The target is a bacterial OsmC family peroxiredoxin.

Target sequence: MPDVRVDLHWTGTGLEFEGGPSGGVRVRLDGNSRSAISPIQAMLLSLVGCTAADIVDILTKMRVPLDGLEVVAEGDRAPEPPRRFVRIRLVYRVHVPEDARAKVERAVALSHEKYCSVLHTLRPDVVIETAIELVP

Starting nanobody (both chains are numbered sequentially): QVQLVESGGGLVQSGDSLRLSCTASGRITNLLVMGWYRQAPGKRRELVADIFVDGVTSYADSVKGRFTISRDNTKDTVYLQMNSLKPEDTAVYYCNAQFPRVRPEYWGKGTQVTVSS

Backbone model:
């Protein structure tokens, strides 16, 4: 049995699709980014969703008072097909006390180095740049 | 399915030392943190010390400077060195293991530490 299964169907209109896990929440994709996020945007969003979930979970277990988290990801793509990501910049804005910087840096490092499966599914030669901004 | 086996508890005098150990087994490959909690009669279970897989430690204020937590990743074992023990340290000490996200945390059965004056 596979650990994860999704299905996807074409809506019959443009490059618009709907899919997700069986019996679960459905999401929409648009290859042209008009009525929904594109597949490449969804891939980038899944990366930051994975690392963000790790960071929230780890900081909670470190007993850091976390009041909010915003993440921005920016991807550079190769100029030629298949135009894969070659560089991704991640900026974490973490709403914590000033004295929590070391713990936030450790939570990000633990996610990136060990726990984020989406990150580790990417080609290892994709350049990942990370910035952490504390918002007290 | 994770099993935690504590050892090292006992009866000691005020000022003595004890070393607790806890060995984890089972599906532990993505373990995040192990630690020690304690519960005295009529009190809530409280954190004593924990250690993350990257070696970062935390201590309750009441034990800082007296207790030291350490980990041997090759044996999946954590140790709690308890020095300068006080009657107030009397409690059942429980090993705890936590994993990322939705995996449940696991608890040992506990080991009694009793410090007489």
């Amino acid at each position: 049995m596979p650990d994860v299964r999704v299905d996807l169907h074409w809506t019959g209109t443009g490059l618009e699709f709907e899919g997700g896990p069986s019996g679960g929440v459905r999401v929409r994709l648009d290859g042209n980014s008009r009525s929904a996020i594109s597949p490449i945007q969804a891939m980038l969003l899944s990366l930051v969703g994975c690392t963000a979930a790790d960071i929230v979970d780890i900081l909670t277990k470190m007993r850091v008072p976390l009041d909010g988290l915003e993440v921005v990801a920016e991807g550079d793509r190769a100029p030629e097909p298949p135009r894969r990501f070659v560089r991704i910049r991640l900026v974490y804005r973490v709403h914590v006390p000033e004295d929590a910087r070391a713990k936030v840096e450790r939570a990000v490092a633990l996610s990136h180095e060990k726990y984020c499966s989406v990150l580790h599914t990417l080609r290892p030669d994709v350049v990942i740049e990370t910035a952490i901004e504390l918002v007290p | 399915q994770v099993q935690l086996v504590e050892s090292g508890g006992g009866l000691v005098q005020s000022g003595d030392s004890l070393r607790l150990s806890c060995t984890a087994s089972g599906r532990i490959t993505n373990l995040l943190v192990m630690g020690w909690y304690r519960q005295a009669p009529g009190k809530r279970r409280e954190l004593v010390a924990d250690i993350f897989v990257d070696g970062v430690t935390s201590y309750a204020d009441s034990v800082k400077g007296r207790f030291t937590i350490s980990r041997d990743n090759t044996k999946d074992t954590v140790y709690l060195q308890m020095n300068s023990l006080k009657p107030e340290d009397t409690a059942v000490y429980y090993c705890n293991a936590q994993f990322p996200r939705v995996r449940p945390e696991y608890w040992g059965k506990g080991t009694q530490v009793t410090v007489s004056s």

All structures and effects on binding described here were computed, not measured.

## Candidate 1: L32F

L32F, in the binder's CDR1, was predicted to destabilize the complex severely. The leucine had packed against the target's I58 and Y115. With phenylalanine, the binder could not be placed reliably, so there were no new contacts to inspect. Both side chains are hydrophobic, which suggests that the larger, rigid ring was a poor fit.

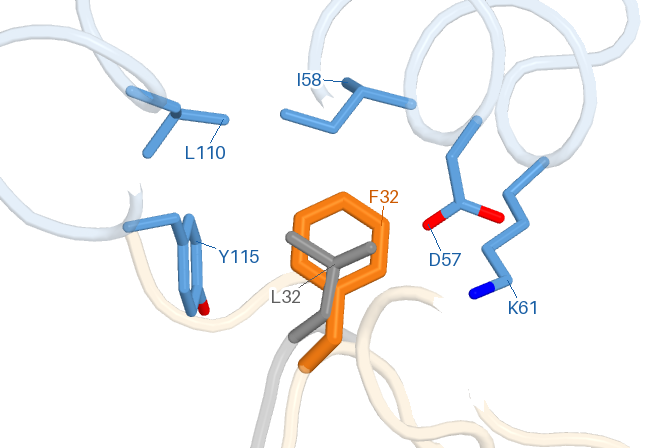
L32F beside target residues I58, K61 and Y115, with the old side chain in gray, the new one in orange and the target's residues in blue. Each close-up shows one of several predicted models, with close polar atoms joined by dashes; some don't hold up in repeat predictions, and the text doesn't count them.

## Candidate 2: T29S, L31D, L32P

With T29S, L31D and L32P together in CDR1, computed binding fell sharply. T29 had only grazed the target's K114, but the backbone of L31 had hydrogen-bonded to Y115, and L32 had packed against I58 and Y115. No dependable binding mode emerged. Proline may have distorted the loop, or aspartate may have brought unwelcome charge, but their effects could not be separated.

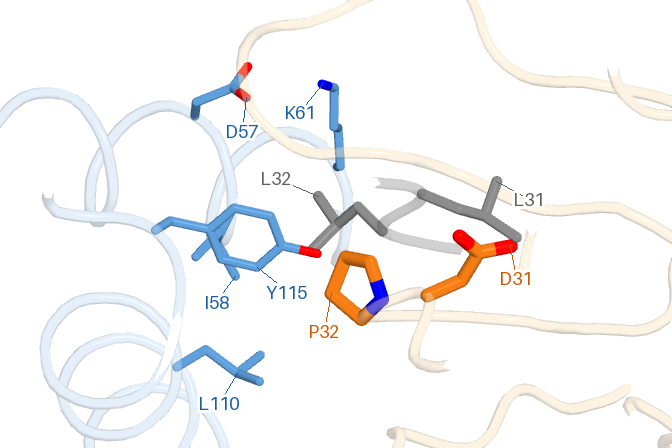
L32P and L31D near the target's I58, L110 and Y115.

## Candidate 3: P100W

P100W, in CDR3, lowered computed binding. Proline had rested against the target's Y115. Tryptophan kept that contact and also packed against and hydrogen-bonded to the target's D54, while the binder's R101 and V102 gained contacts nearby. These gains did not explain the decline, though the bulky ring may have been hard to accommodate.

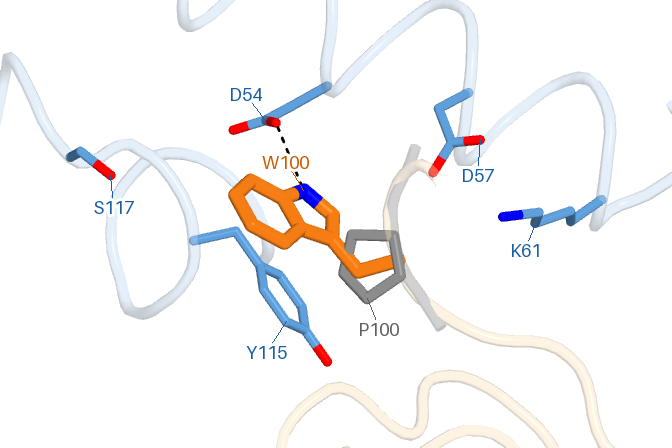
P100W with the target's D54, D57 and Y115.

## Candidate 4: L31M, Q98E, R101H

The combination of L31M in CDR1 with Q98E and R101H in CDR3 was predicted to destabilize the complex greatly. L31 had bonded to the target's Y115 through its backbone, and Q98 had lain at the edge of K61. R101 had formed a salt bridge with the target's D54 and hydrogen bonds with C50 and D57. The new binder's position was too uncertain to interpret. Histidine is shorter than arginine and mostly neutral, so losing the salt bridge was a plausible but unproven cause.

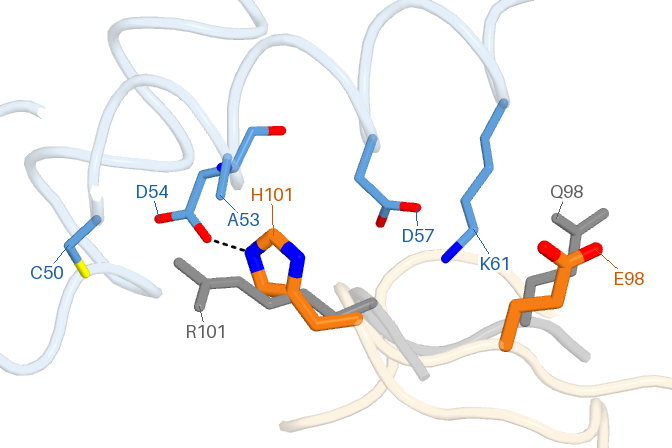
R101H and Q98E near the target's C50, D54, D57 and K61.

## Candidate 5: P100F

Computed binding went down with P100F. Phenylalanine extended the proline's packing from the target's Y115 to D54 and I58, and the binder's R101 and V102 gained contacts. However, the backbone hydrogen bond from the binder's L31 to Y115 disappeared. The ring may have found room at the expense of neighboring CDR1.

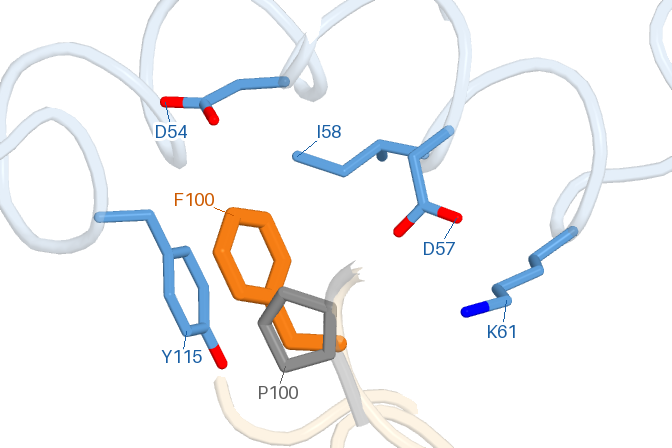
P100F among the target's D54, I58 and Y115.

## Candidate 6: P100I

P100I was predicted to stabilize the complex, and this candidate replaced the starting nanobody as the best design so far. Isoleucine reached beyond the target's Y115 to D54 and I58, as phenylalanine had, but the L31 hydrogen bond survived. A branched aliphatic side chain seemed to fill this space better than proline without the bulk of an aromatic ring.

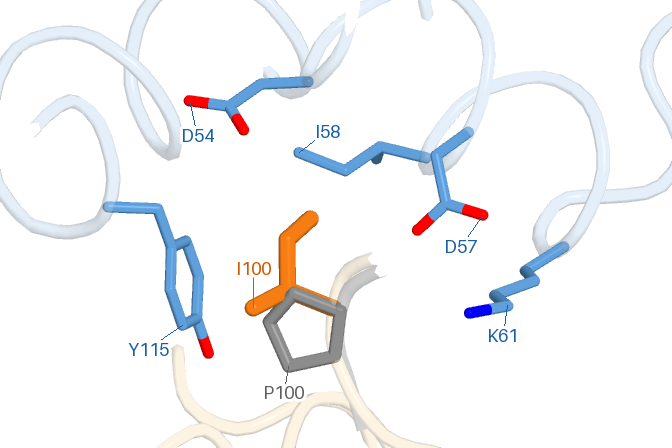
P100I alongside the target's D54, I58 and Y115.

## Candidate 7: L32F, F52V, R101T

Adding L32F, F52V and R101T to the P100I design drove computed binding far down. L32 had packed against the target's I58, K61 and Y115, F52 in CDR2 had leaned on M62, and R101 had paired with the target's D54. No credible complex was obtained. L32F had already been very damaging alone in the starting nanobody, so this result said little about the other substitutions.

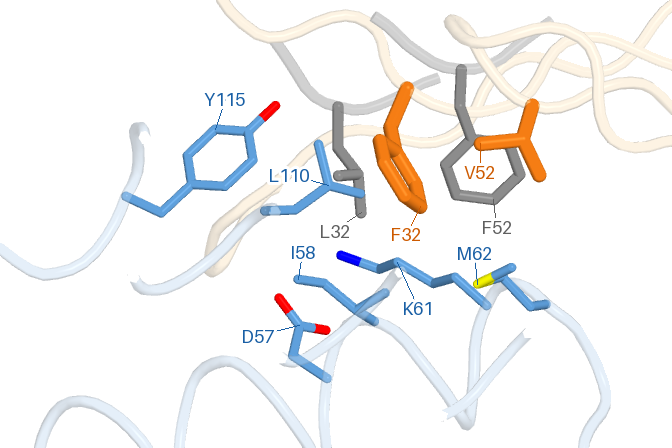
L32F and F52V near the target's I58, M62 and Y115.

## Candidate 8: F52Y, Q98D, F99H

Together, F52Y, Q98D and F99H were predicted to destabilize the complex. Y52 still packed against the target's M62, H99 kept the backbone hydrogen bond to K61, and D98 added a salt bridge to that lysine. Elsewhere, the backbone bond to Y115 shifted from the binder's L31 to N30, L32 lost contact with K61, and the binder's D50 lost its salt bridge with R63. Those losses may have outweighed the gains, but no single substitution could be blamed.

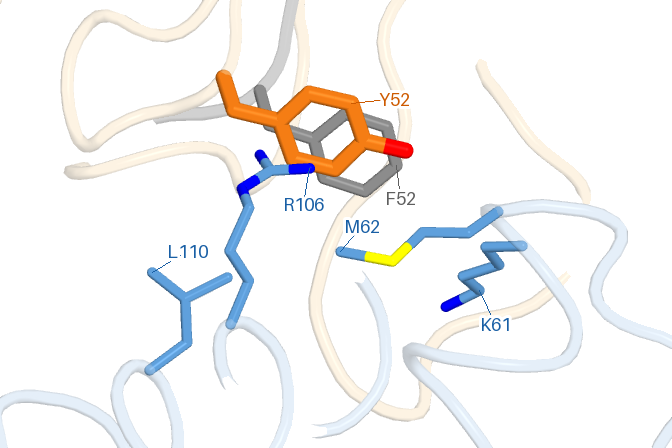
F52Y near the target's K61, M62 and R106.

## Candidate 9: S58R

S58R, in CDR2, reduced computed binding. Serine had made only marginal contact with the target's R63, whereas arginine put a positive charge close to it. The binder's D50 lost its salt bridge with R63, and R101 lost its hydrogen bond to the target's C50. Although the binder's Y37 gained a hydrogen bond to R63, repulsion between like charges probably dominated.

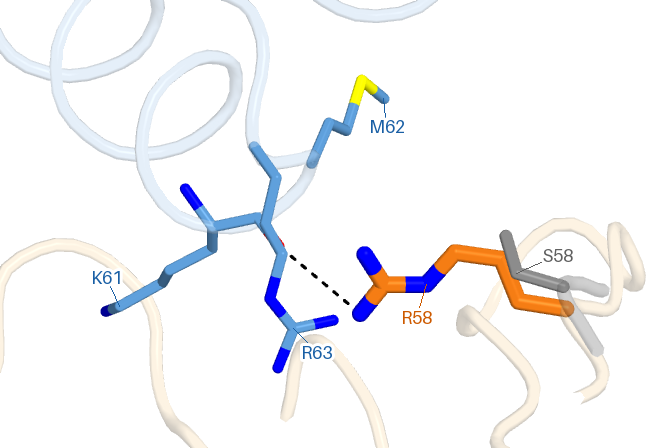
S58R next to the target's M62 and R63.

## Candidate 10: D50W, S58T, I100E

A steep drop in computed binding followed D50W, S58T and I100E. The binder's D50, in CDR2, had been the salt-bridge partner of the target's R63, with S58 on the fringe, and I100 had packed against the target's D54, I58 and Y115. The candidate could not be positioned with confidence. Tryptophan removed a complementary charge, and glutamate put an acid where it would face an aspartate and a hydrophobic surface. Either could have been costly.

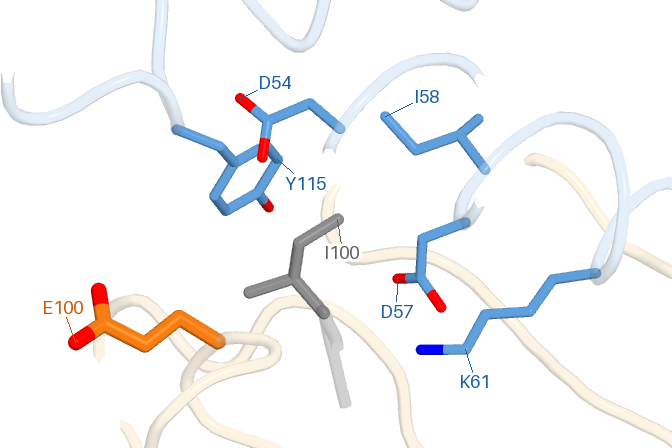
I100E near the target's D54, I58 and Y115.

## Candidate 11: D50I, S58W, I100V

D50I, S58W and I100V were jointly predicted to destabilize the complex by a wide margin. Again, no trustworthy structure resulted. Valine was a modest trim of the isoleucine beside the target's I58 and Y115, while the other substitutions put hydrophobic groups near the target's R63. Like the previous candidate, this one lacked the binder's D50, which suggested, without proving, that its salt bridge mattered.

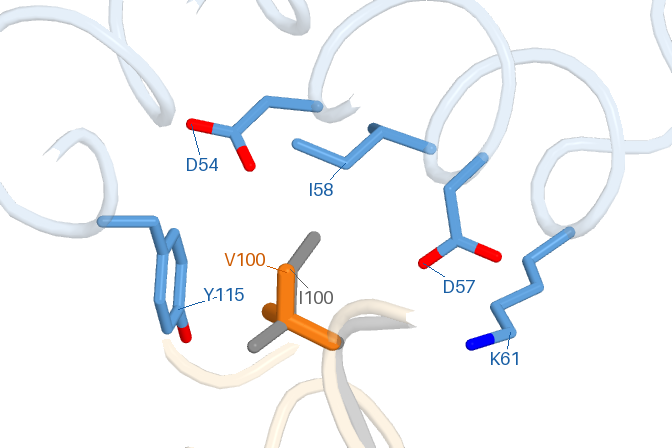
I100V beside the target's D54, I58 and Y115.

## Candidate 12: F99L

Computed binding went up with F99L, which joined P100I in the best design so far. Both phenylalanine and leucine hydrogen-bonded to the target's K61 through the backbone. Nearby, the binder's R101 gained packing against D57 and lost its bond to the target's C50. The contacts offered no clear explanation, though leucine may have subtly changed how CDR3 sat.

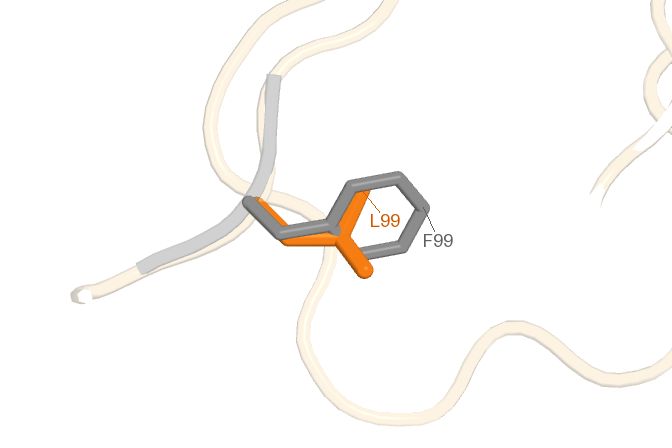
F99L, with no target residue close enough to be drawn.

## Candidate 13: R101Q

R101Q was predicted to destabilize the complex. Glutamine preserved the packing against the target's A53 and D57 and the backbone hydrogen bond to D57. At the target's D54, however, arginine's salt bridge and packing gave way to a neutral hydrogen bond. This isolated change suggested that the acidic patch favored a long, positively charged side chain.

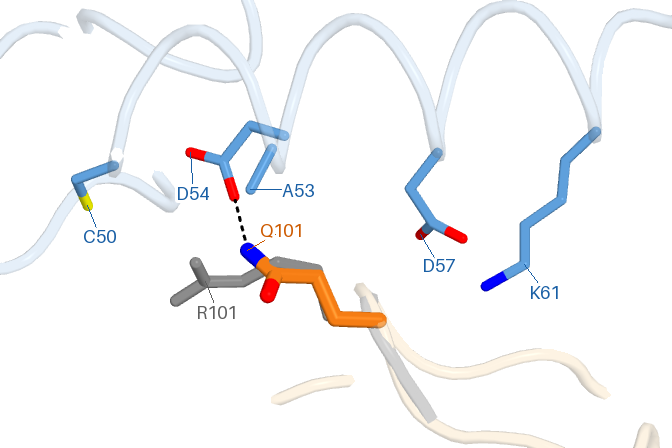
R101Q with the target's A53, D54 and D57.

## Candidate 14: N30G, S58E, Q98G

With N30G, S58E and Q98G, computed binding rose, and all three entered the best design so far. The binder's position 30 remained peripheral to the target's Y115, and G98 gave up most of glutamine's contact with K61. E58 formed salt bridges with the target's R63 and K103, where serine had contributed little. The binder's framework residues Y37 and L47 also engaged R63, and its R103 paired with the target's D57, which I100 and R101 no longer packed against. Charge complementarity was an attractive explanation, given the opposite result with S58R, but the glycines might also have helped.

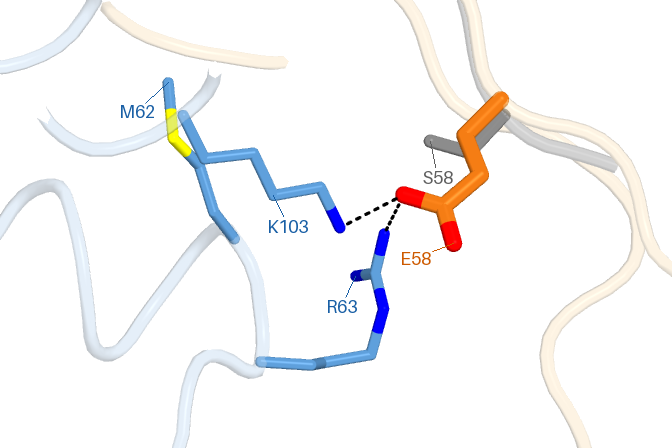
S58E with the target's M62, R63 and K103.

## Candidate 15: F52L

Computed binding declined with F52L. Leucine still packed against the target's M62 and additionally touched R106, so the contacts alone did not account for the result. Aromatic rings often pair well with methionine, and phenylalanine may have offered the better surface.

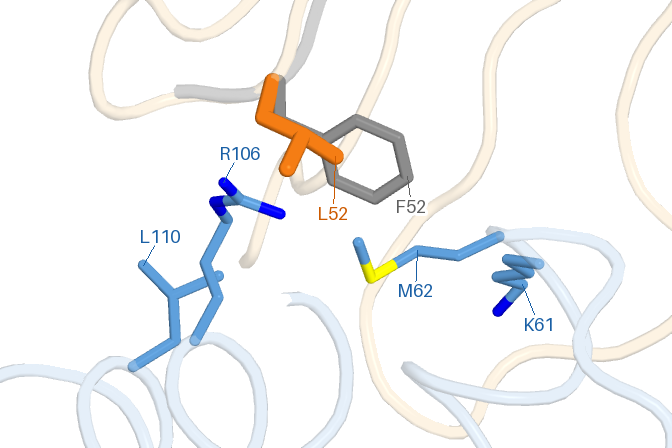
F52L near the target's M62, R106 and L110.

## Candidate 16: L32Y, R101S, R103Y

L32Y, R101S and R103Y were predicted to destabilize the complex heavily. L32 had packed against the target's I58, K61 and Y115, R101 had paired with the target's D54, and the binder's R103 had formed a salt bridge with D57 and a hydrogen bond with T60. No reliable arrangement was found. The candidate combined an aromatic ring at position 32 with the loss of positive charges facing the acidic patch, and either may have contributed.

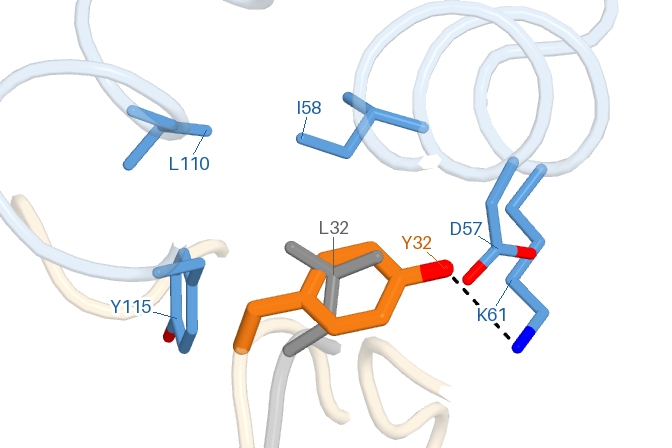
L32Y near the target's I58, K61 and Y115.

## What the predictions favor

The best design overall was candidate 14, carrying N30G, S58E, Q98G, F99L and P100I. Its computed binding was far above that of the starting nanobody, and its interface was predicted with confidence.

Final sequence: QVQLVESGGGLVQSGDSLRLSCTASGRITGLLVMGWYRQAPGKRRELVADIFVDGVTEYADSVKGRFTISRDNTKDTVYLQMNSLKPEDTAVYYCNAGLIRVRPEYWGKGTQVTVSS

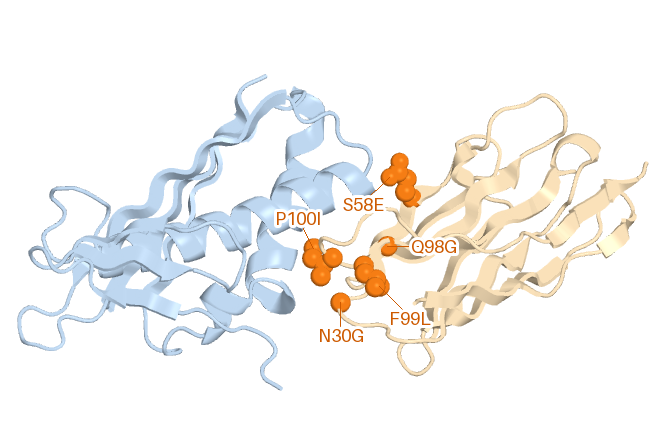
The whole final complex, with the target in pale blue, the binder in pale orange and side chains that differ from the start as orange spheres.

At the target's I58 and Y115, the predictions favored medium-sized aliphatic side chains: leucine at binder position 32 and isoleucine at 100. Against the target's M62, they preferred phenylalanine to leucine at position 52. Backbone hydrogen bonds ran from the binder's L31 to Y115 and from L99 and V102 to K61, with leucine preferred to phenylalanine at 99.

The charged patches favored opposite charges. The binder's R101 and R103 met the target's D54 and D57, while its D50 and E58 met R63, with E58 also reaching K103. The binder's Y37 and L47 supported R63, and its own D54 paired with the target's R106. Among these charged binder residues, only R101 had its contribution tested by a single substitution.

The predictions argued against aromatic rings at binder positions 32 and 100, a positive charge at 58 and a neutral residue at 101. Less directly, they also discouraged replacing the acid at 50.